Scientist: The target is a putative nucleotidyltransferase from Ignavibacterium album, possibly just one domain: MITNETLNIIIKEVELLSREIFRDNLEKVILFGSYARGDFDSESDIDVAVLLNLEEAALNNYFDEISQVSTDLSLKYGIMISILLVSNKTFYTYKDVLPFYKNFIKEGKVYYGRS

The starting design is a 66-residue minibinder: DPAERAERIVRRQAIHYSLQKALSLFIVAIEELAEDADDEDEEIVDELFEIADELQAEIARFRRRR

Structure prediction before any mutation:
């Protein structure tokens, strides 16, 4: 199991790499899933959502690079780190109606937000 | 075994991002259908978005399993 200190370091690395890749399109970095809820175990992934001011179709341009980032970080820390790319349009359209997106509001912990 | 763990991480990440790509394309297709939808098609569009939302949740659950 990782410490809270290590968890915060991992999320900060995700934030910094996401700011480098997405620049002005990066809106938020949100911890979600079992680590946000506090019910994680030794097999649990670290789930981080990266909310982007990009349309859903544009996300396809980034999956290969994000896959590489996520794999490199996971190997570095010996734990599965999953980075979910989220289109802001999709998220804000459905956040009040679709269960998956509603859970981001309920359980998510915002680590980075553009003001 | 560290080598086996690393190999599992690489394999699971590849699967995870393949599934996310597929789901993203599905969402794009639903959005295009929604732009063309009339009142008769609105229920179908809503159902497809609910399926996409369920798939997103299942992909997250699958990642937590090995």
């Amino acid at each position: 199991m990782i410490t809270n200190e290590t968890l915060n370091i991992i999320i900060k690395e995700v934030e910094l790499l996401s700011r480098e890749i997405f620049r002005d399109n990066l809106e938020k970095v949100i911890l979600f899933g079992s680590y946000a809820r506090g019910d994680f175990d030794s097999e649990s992934d670290i789930d981080v959502a990266v909310l982007l001011n990009l349309e859903e179709a544009a996300l396809n341009n980034y999956f290969d690079e994000i896959s590489q980032v996520s794999t490199d970080l996971s190997l570095k820390y010996g734990i599965m780190i999953s980075i979910l790319l989220v289109s802001n349009k999709t998220f804000y359209t459905y956040k009040d109606v679709l269960p998956f997106y509603k859970n981001f509001i309920k359980e998510g912990k915002v680590y980075y937000g553009r003001s | 075994d560290p080598a086996e763990r690393a190999e599992r991480i690489v394999r699971r990440q590849a699967i995870h991002y393949s599934l996310q790509k597929a789901l993203s394309l599905f969402i794009v297709a639903i959005e295009e259908l929604a732009e063309d939808a009339d009142d008769e098609d609105e229920e179908i569009v809503d159902e497809l978005f609910e399926i996409a939302d369920e798939l997103q949740a299942e992909i997250a659950r699958f990642r937590r399993r090995r």

Where does it sit?

Colleague: Its first helix lies along the target's helical surface from E56 to L75 and the strand around I83. Its second reaches the target's loop near F100 and an acidic patch around D45. All structures and binding effects here are inferred by computation, not observed.

Scientist: Take R5E, Y17F and L25R together. Binder R5 hydrogen-bonds to target G78's backbone, Y17 to target S70 and I83's backbone, and L25 rests against target N60.

Colleague: This variant is predicted to diminish binding, so the starting design remains the parent. The pose shifts: E5 has no steady partner, F17 meets target F32 and the strand, and R25 pairs with target D45. Lost hydrogen bonds may contribute, but the changes can't be separated.

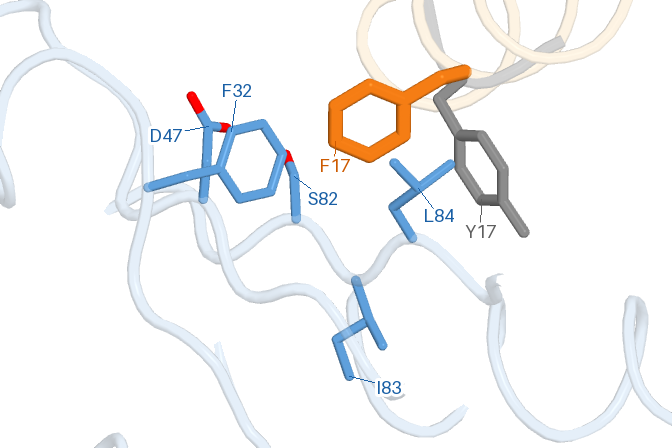
Y17F, with the old binder overlaid on the new pose, shows the old side chain in gray, the new in orange, and target F32, I83 and L84 in blue. In every panel, a dashed line is a polar contact in that particular model; the description keeps to bonds found in a majority of the models.

Scientist: What about H16Y with A60M? Binder H16 lies against target S82, while A60 has no steady contact.

Colleague: The pair is predicted to boost binding and becomes the parent. Y16 adds a hydrogen bond to target I83's backbone, and M60 reaches target F32, D47 and F100. Both larger side chains plausibly fill unused space.

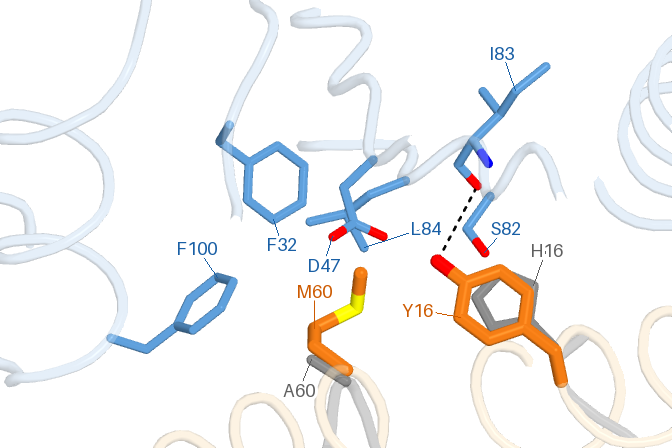
H16Y and A60M are shown with target F32, S82, I83 and F100.

Scientist: And M60D, replacing the methionine against those two target phenylalanines?

Colleague: That is predicted to diminish binding, so methionine stays. Aspartate only grazes the rings and is probably too short and charged for an aromatic patch beside target D47.

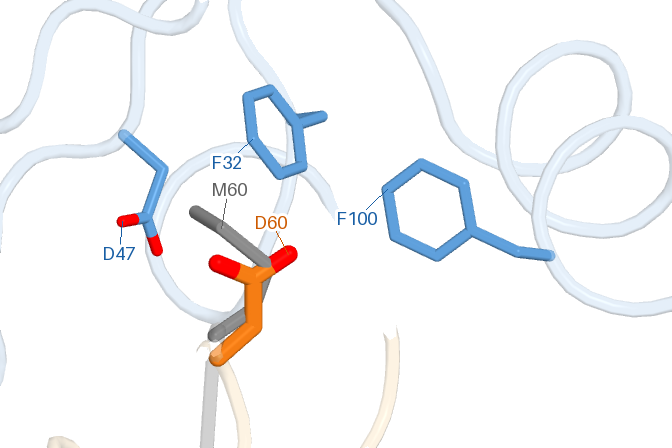
M60D is shown with target F32, D47 and F100.

Scientist: How do R12T and R63K fare? Binder R12 leans on target M80, and R63 has no steady partner in this parent.

Colleague: Predicted binding is about the same, and neither is kept. T12 still meets target M80, while K63 gains a salt bridge to target D45 and a hydrogen bond to S82, without evident benefit.

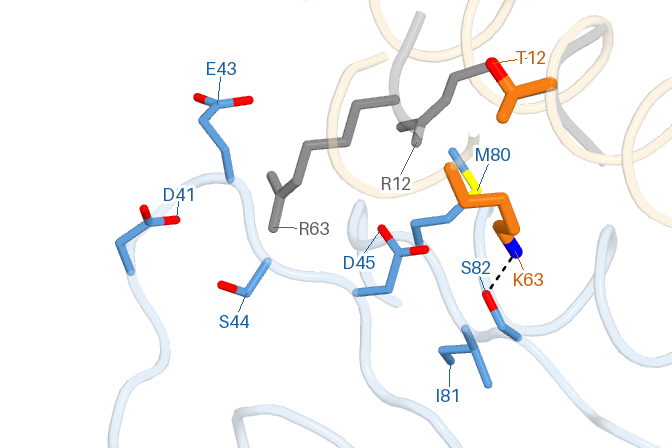
R63K and R12T are shown with target D45, M80 and S82.

Scientist: Consider V10A with E31R. Binder V10 touches target L75, and E31 sits near the like-charged target E56.

Colleague: Together they are predicted to diminish binding and are dropped. R31 forms a salt bridge with target E55, but A10 loses L75, and binder Q13 loses two hydrogen bonds. Looser packing there may outweigh the new charge pair.

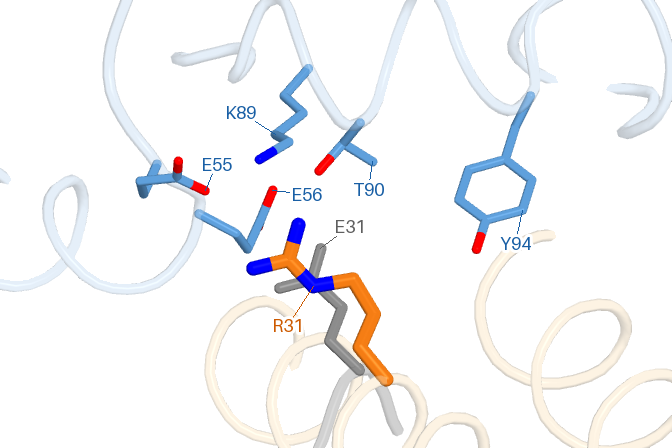
E31R is shown with target E55 and E56.

Scientist: What of K21T, where the lysine lies against target F63?

Colleague: The prediction hardly moves, so the parent stands. Threonine also reaches target F63, suggesting this contact doesn't require a long side chain.

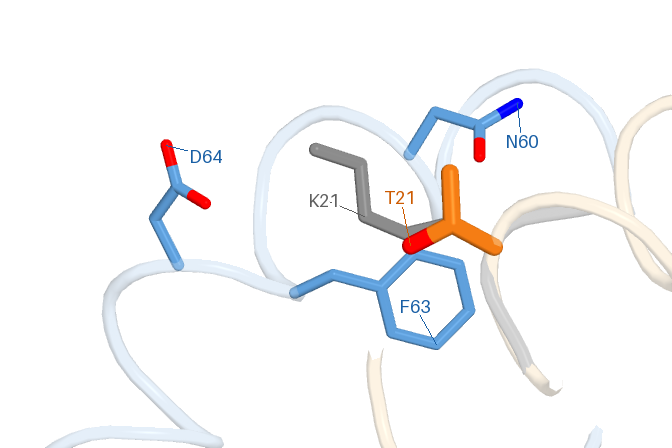
K21T is shown with target N60, F63 and D64.

Scientist: Suppose we make I9L and R12F. Binder I9 touches target S74, L75 and M80, and R12 shares M80.

Colleague: Binding is predicted to stay level, and the parent is retained. L9 loses target L75, but both new residues meet M80, which apparently accepts varied neighbours.

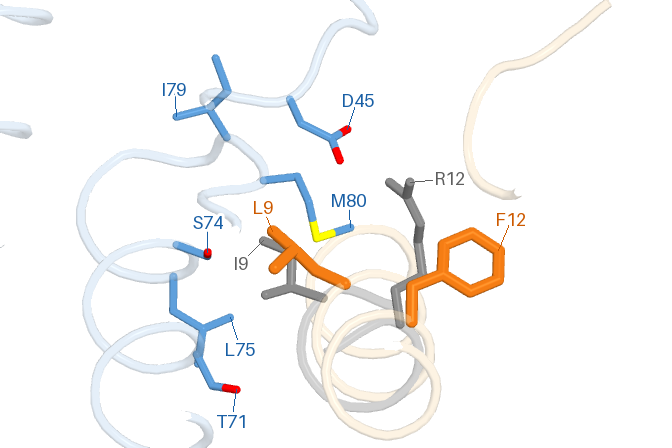
I9L and R12F are shown with target S74, L75 and M80.

Scientist: And V10D alone, at the contact with target L75?

Colleague: Aspartate is predicted to diminish binding, so valine remains. D10 loses target L75 and merely brushes T71, as alanine did. That leucine seems to favor a nonpolar partner big enough to reach it.

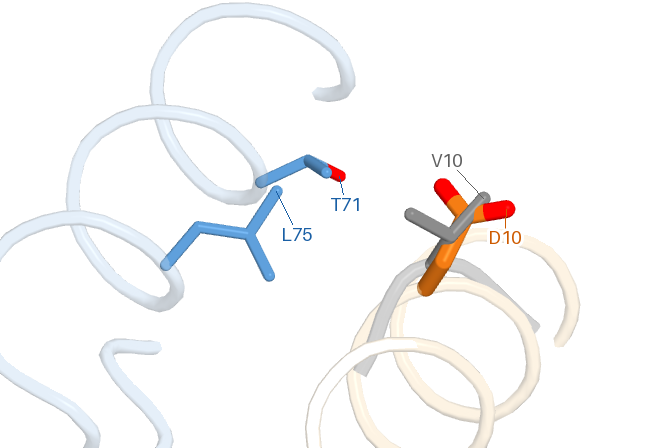
V10D is shown with target T71 and L75.

Scientist: Try Y17F, V28I and D53A. Binder Y17 bonds to target S70 and I83, V28 touches target E56 and A57, and D53 lies along target L98 to F100, bonding to F100's backbone.

Colleague: This combination is predicted to diminish binding and is set aside. I28 keeps its contacts, F17 packs as before without hydrogen bonds, and A53 retains only target L98. Either lost polar anchor could be responsible.

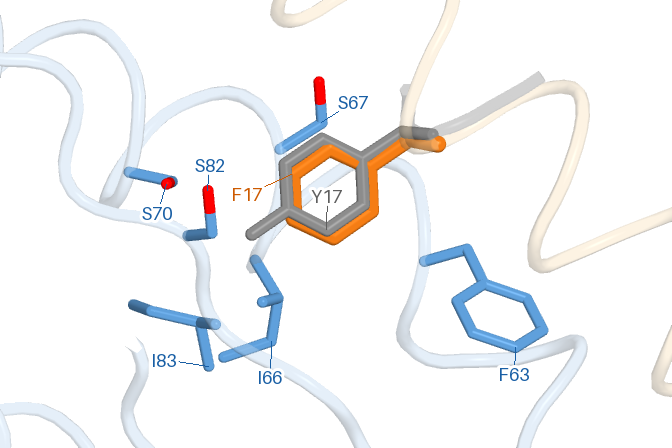
Y17F is shown with target I66, S67, S70 and I83.

Scientist: How about A6I, I27Q and Q56F? Binder A6 grazes target L75, I27 rests on target E56, and Q56 on target F100.

Colleague: They are predicted to diminish binding, and none carries forward. I6 packs against target L75 and F56 adds target L84, but Q27 largely loses contact, and binder M60 leaves target F100. The phenylalanine may displace the methionine, though nothing isolates that.

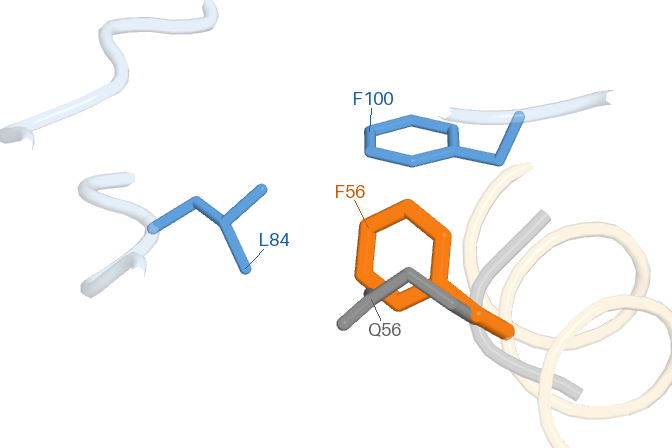
Q56F is shown with target L84 and F100.

Scientist: What happens with I9M, R12M and E50L? Binder I9 and R12 adjoin target M80, and E50 skims target L98.

Colleague: Predicted binding is essentially unchanged, as is the parent. M9 spreads onto target G78 and I79, and L50 settles against target L98, while M12 nearly loses M80. Gains and losses may cancel.

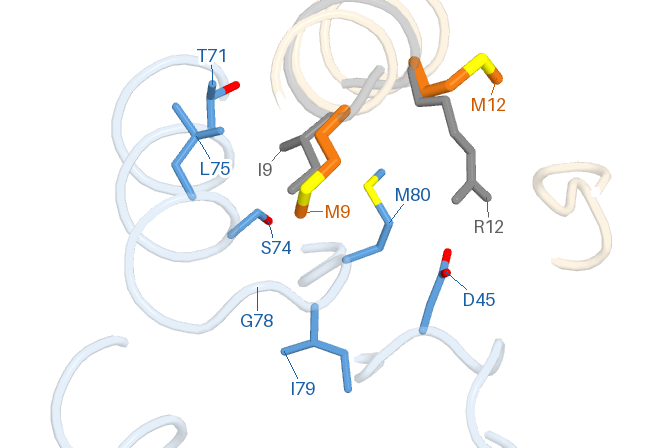
I9M and R12M are shown with target G78, I79 and M80.

Scientist: Take S24K, F49A and E50A. Binder S24 bonds to target E56 and touches F63, F49 meets target Y94, and E50 skims target L98.

Colleague: No real difference is predicted, so they aren't adopted. K24 forms a salt bridge with target E56 and bonds to L85's backbone, while A49 still meets Y94. The lysine might offset the missing ring.

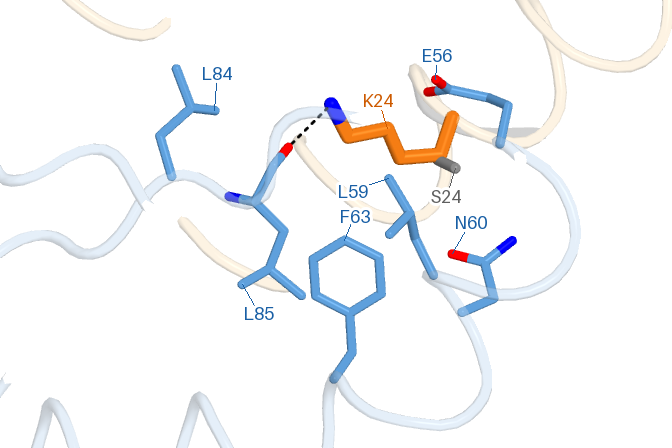
S24K is shown with target E56, F63 and L85.

Scientist: And Q13L? The glutamine hydrogen-bonds to target S70, S74 and I81, and touches T71 and M80.

Colleague: Leucine is predicted to boost binding and joins the parent. It gives up all those hydrogen bonds but keeps target T71 and M80. Burying a polar amide costs its bonds to water, so a nonpolar, helix-friendly residue may suit this spot better.

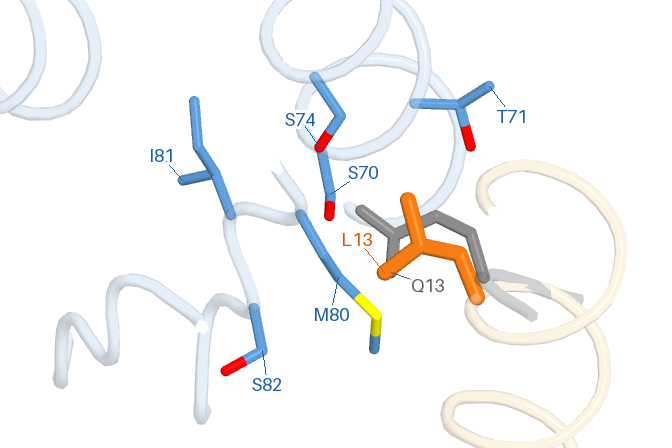
Q13L is shown with target S70, T71, S74 and M80.

Scientist: Consider Y17S, R63E and R64Y. Binder Y17 packs along target I66, S67 and S70, R63 now pairs with target D45 and D47, and R64 has no steady contact.

Colleague: These are predicted to diminish binding sharply and are discarded. Y64 finds target S34 and D39, but S17 scarcely reaches the target, and E63 faces target D45. Lost packing and charge repulsion are both plausible causes.

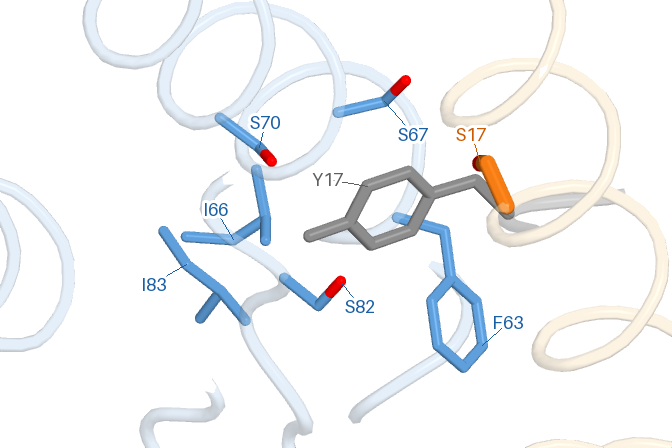
Y17S is shown with target F63, S67, S70 and I83.

Scientist: What about S24N, replacing the serine beside target E56 and F63?

Colleague: It is predicted to leave binding much as it is, so serine stays. Asparagine keeps target F63 and bonds to E56's backbone, apparently an even trade.

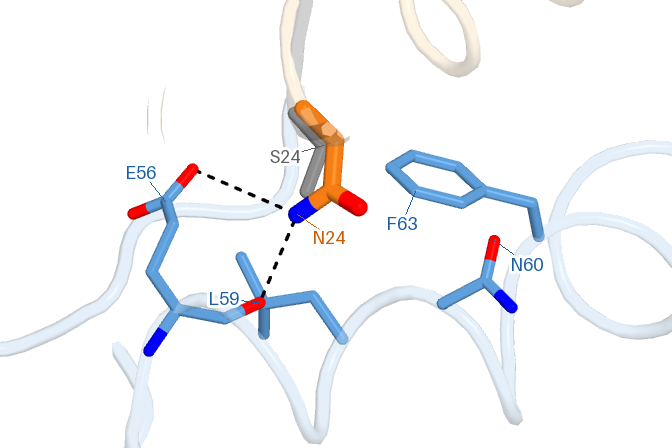
S24N is shown with target E56 and F63.

Scientist: And R12K with R64E? Binder R12 touches target M80 and now pairs with D45, while R64 remains unpartnered.

Colleague: The predicted effect is negligible, and the parent holds. K12 keeps target M80 without the salt bridge, and E64 finds no steady partner. Neither arginine seems essential.

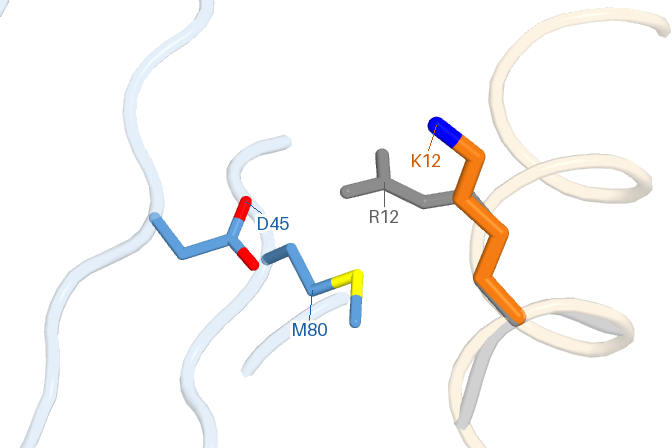
R12K is shown with target D45 and M80.

Scientist: Try Q20R, K21N and D53L. Binder Q20 and K21 touch target F63, K21 also pairs with target D64, and D53 bonds to target F100's backbone.

Colleague: The variant is predicted to diminish binding greatly and isn't kept. R20 gains a salt bridge to target E56, but N21 loses D64, and L53 shifts toward target T90 and Y94. Binder Y16 and Y17 also lose hydrogen bonds. Both D53 replacements give up the F100 bond, a possible shared cause.

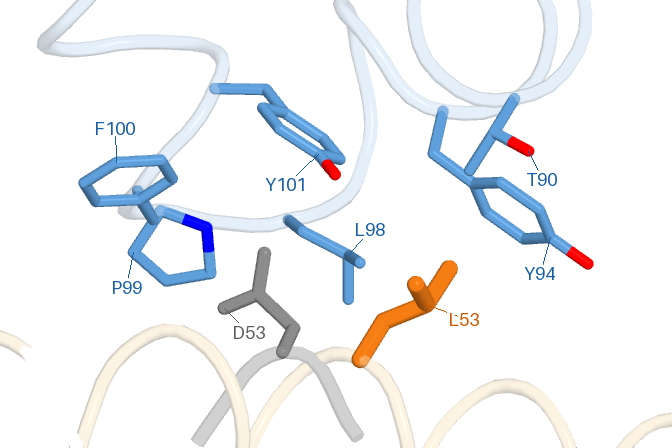
D53L is shown with target T90, Y94, L98 and F100.

Scientist: What of R12T, E31I and R63K? Binder R12 and R63 both pair with target D45, R63 also with D47, and E31 still faces target E56.

Colleague: This set is predicted to boost binding and is adopted. T12 keeps target M80, K63 holds both aspartates and bonds to target S82, and I31 packs against target E56. R12T with R63K looked neutral earlier, so relieving repulsion at 31 is a likely explanation, although that parent differed.

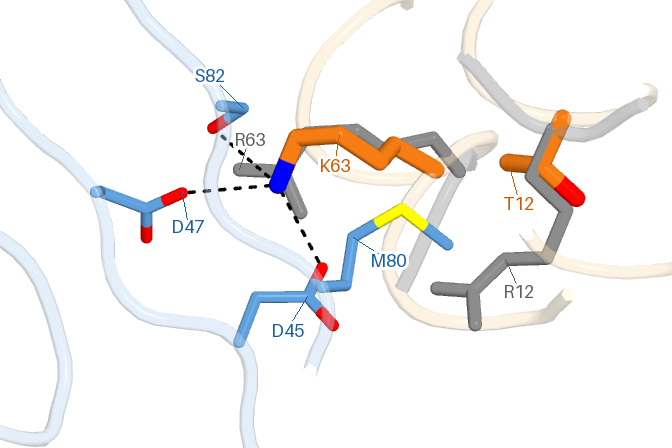
R63K and R12T are shown with target D45, D47, M80 and S82.

Scientist: Which design comes out best overall?

Colleague: That last variant, carrying R12T, Q13L, H16Y, E31I, A60M and R63K. It has a confidently modelled interface and is predicted to bind far better than the start: DPAERAERIVRTLAIYYSLQKALSLFIVAIIELAEDADDEDEEIVDELFEIADELQAEIMRFKRRR

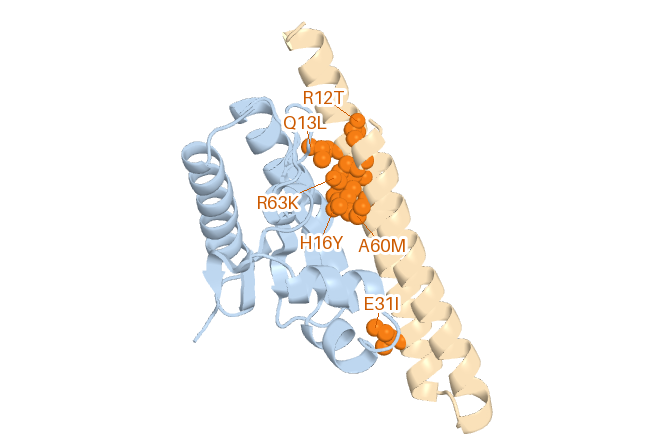
The final complex shows the target in pale blue, the binder in pale orange, and changed side chains as orange spheres.

Scientist: So what does this target want?

Colleague: The predictions favor nonpolar side chains at three binder positions: valine at 10 against target L75, leucine at 13 against target T71 and M80, and methionine at 60 against target F32 and F100. With less certainty, since these changed only alongside others, they favor tyrosines at 16 and 17 bonding to the target's strand, aspartate at 53 holding the F100 loop, isoleucine at 31 beside target E56, and a positive residue at 63 facing target D45 and D47.

Binder positions 9, 12, 21 and 24 look tolerant. The predictions argue against aspartate at 10 or 60, acidic residues facing the target's carboxylates, and giving up Y17 or D53. An added salt bridge or hydrogen bond doesn't by itself promise better predicted binding.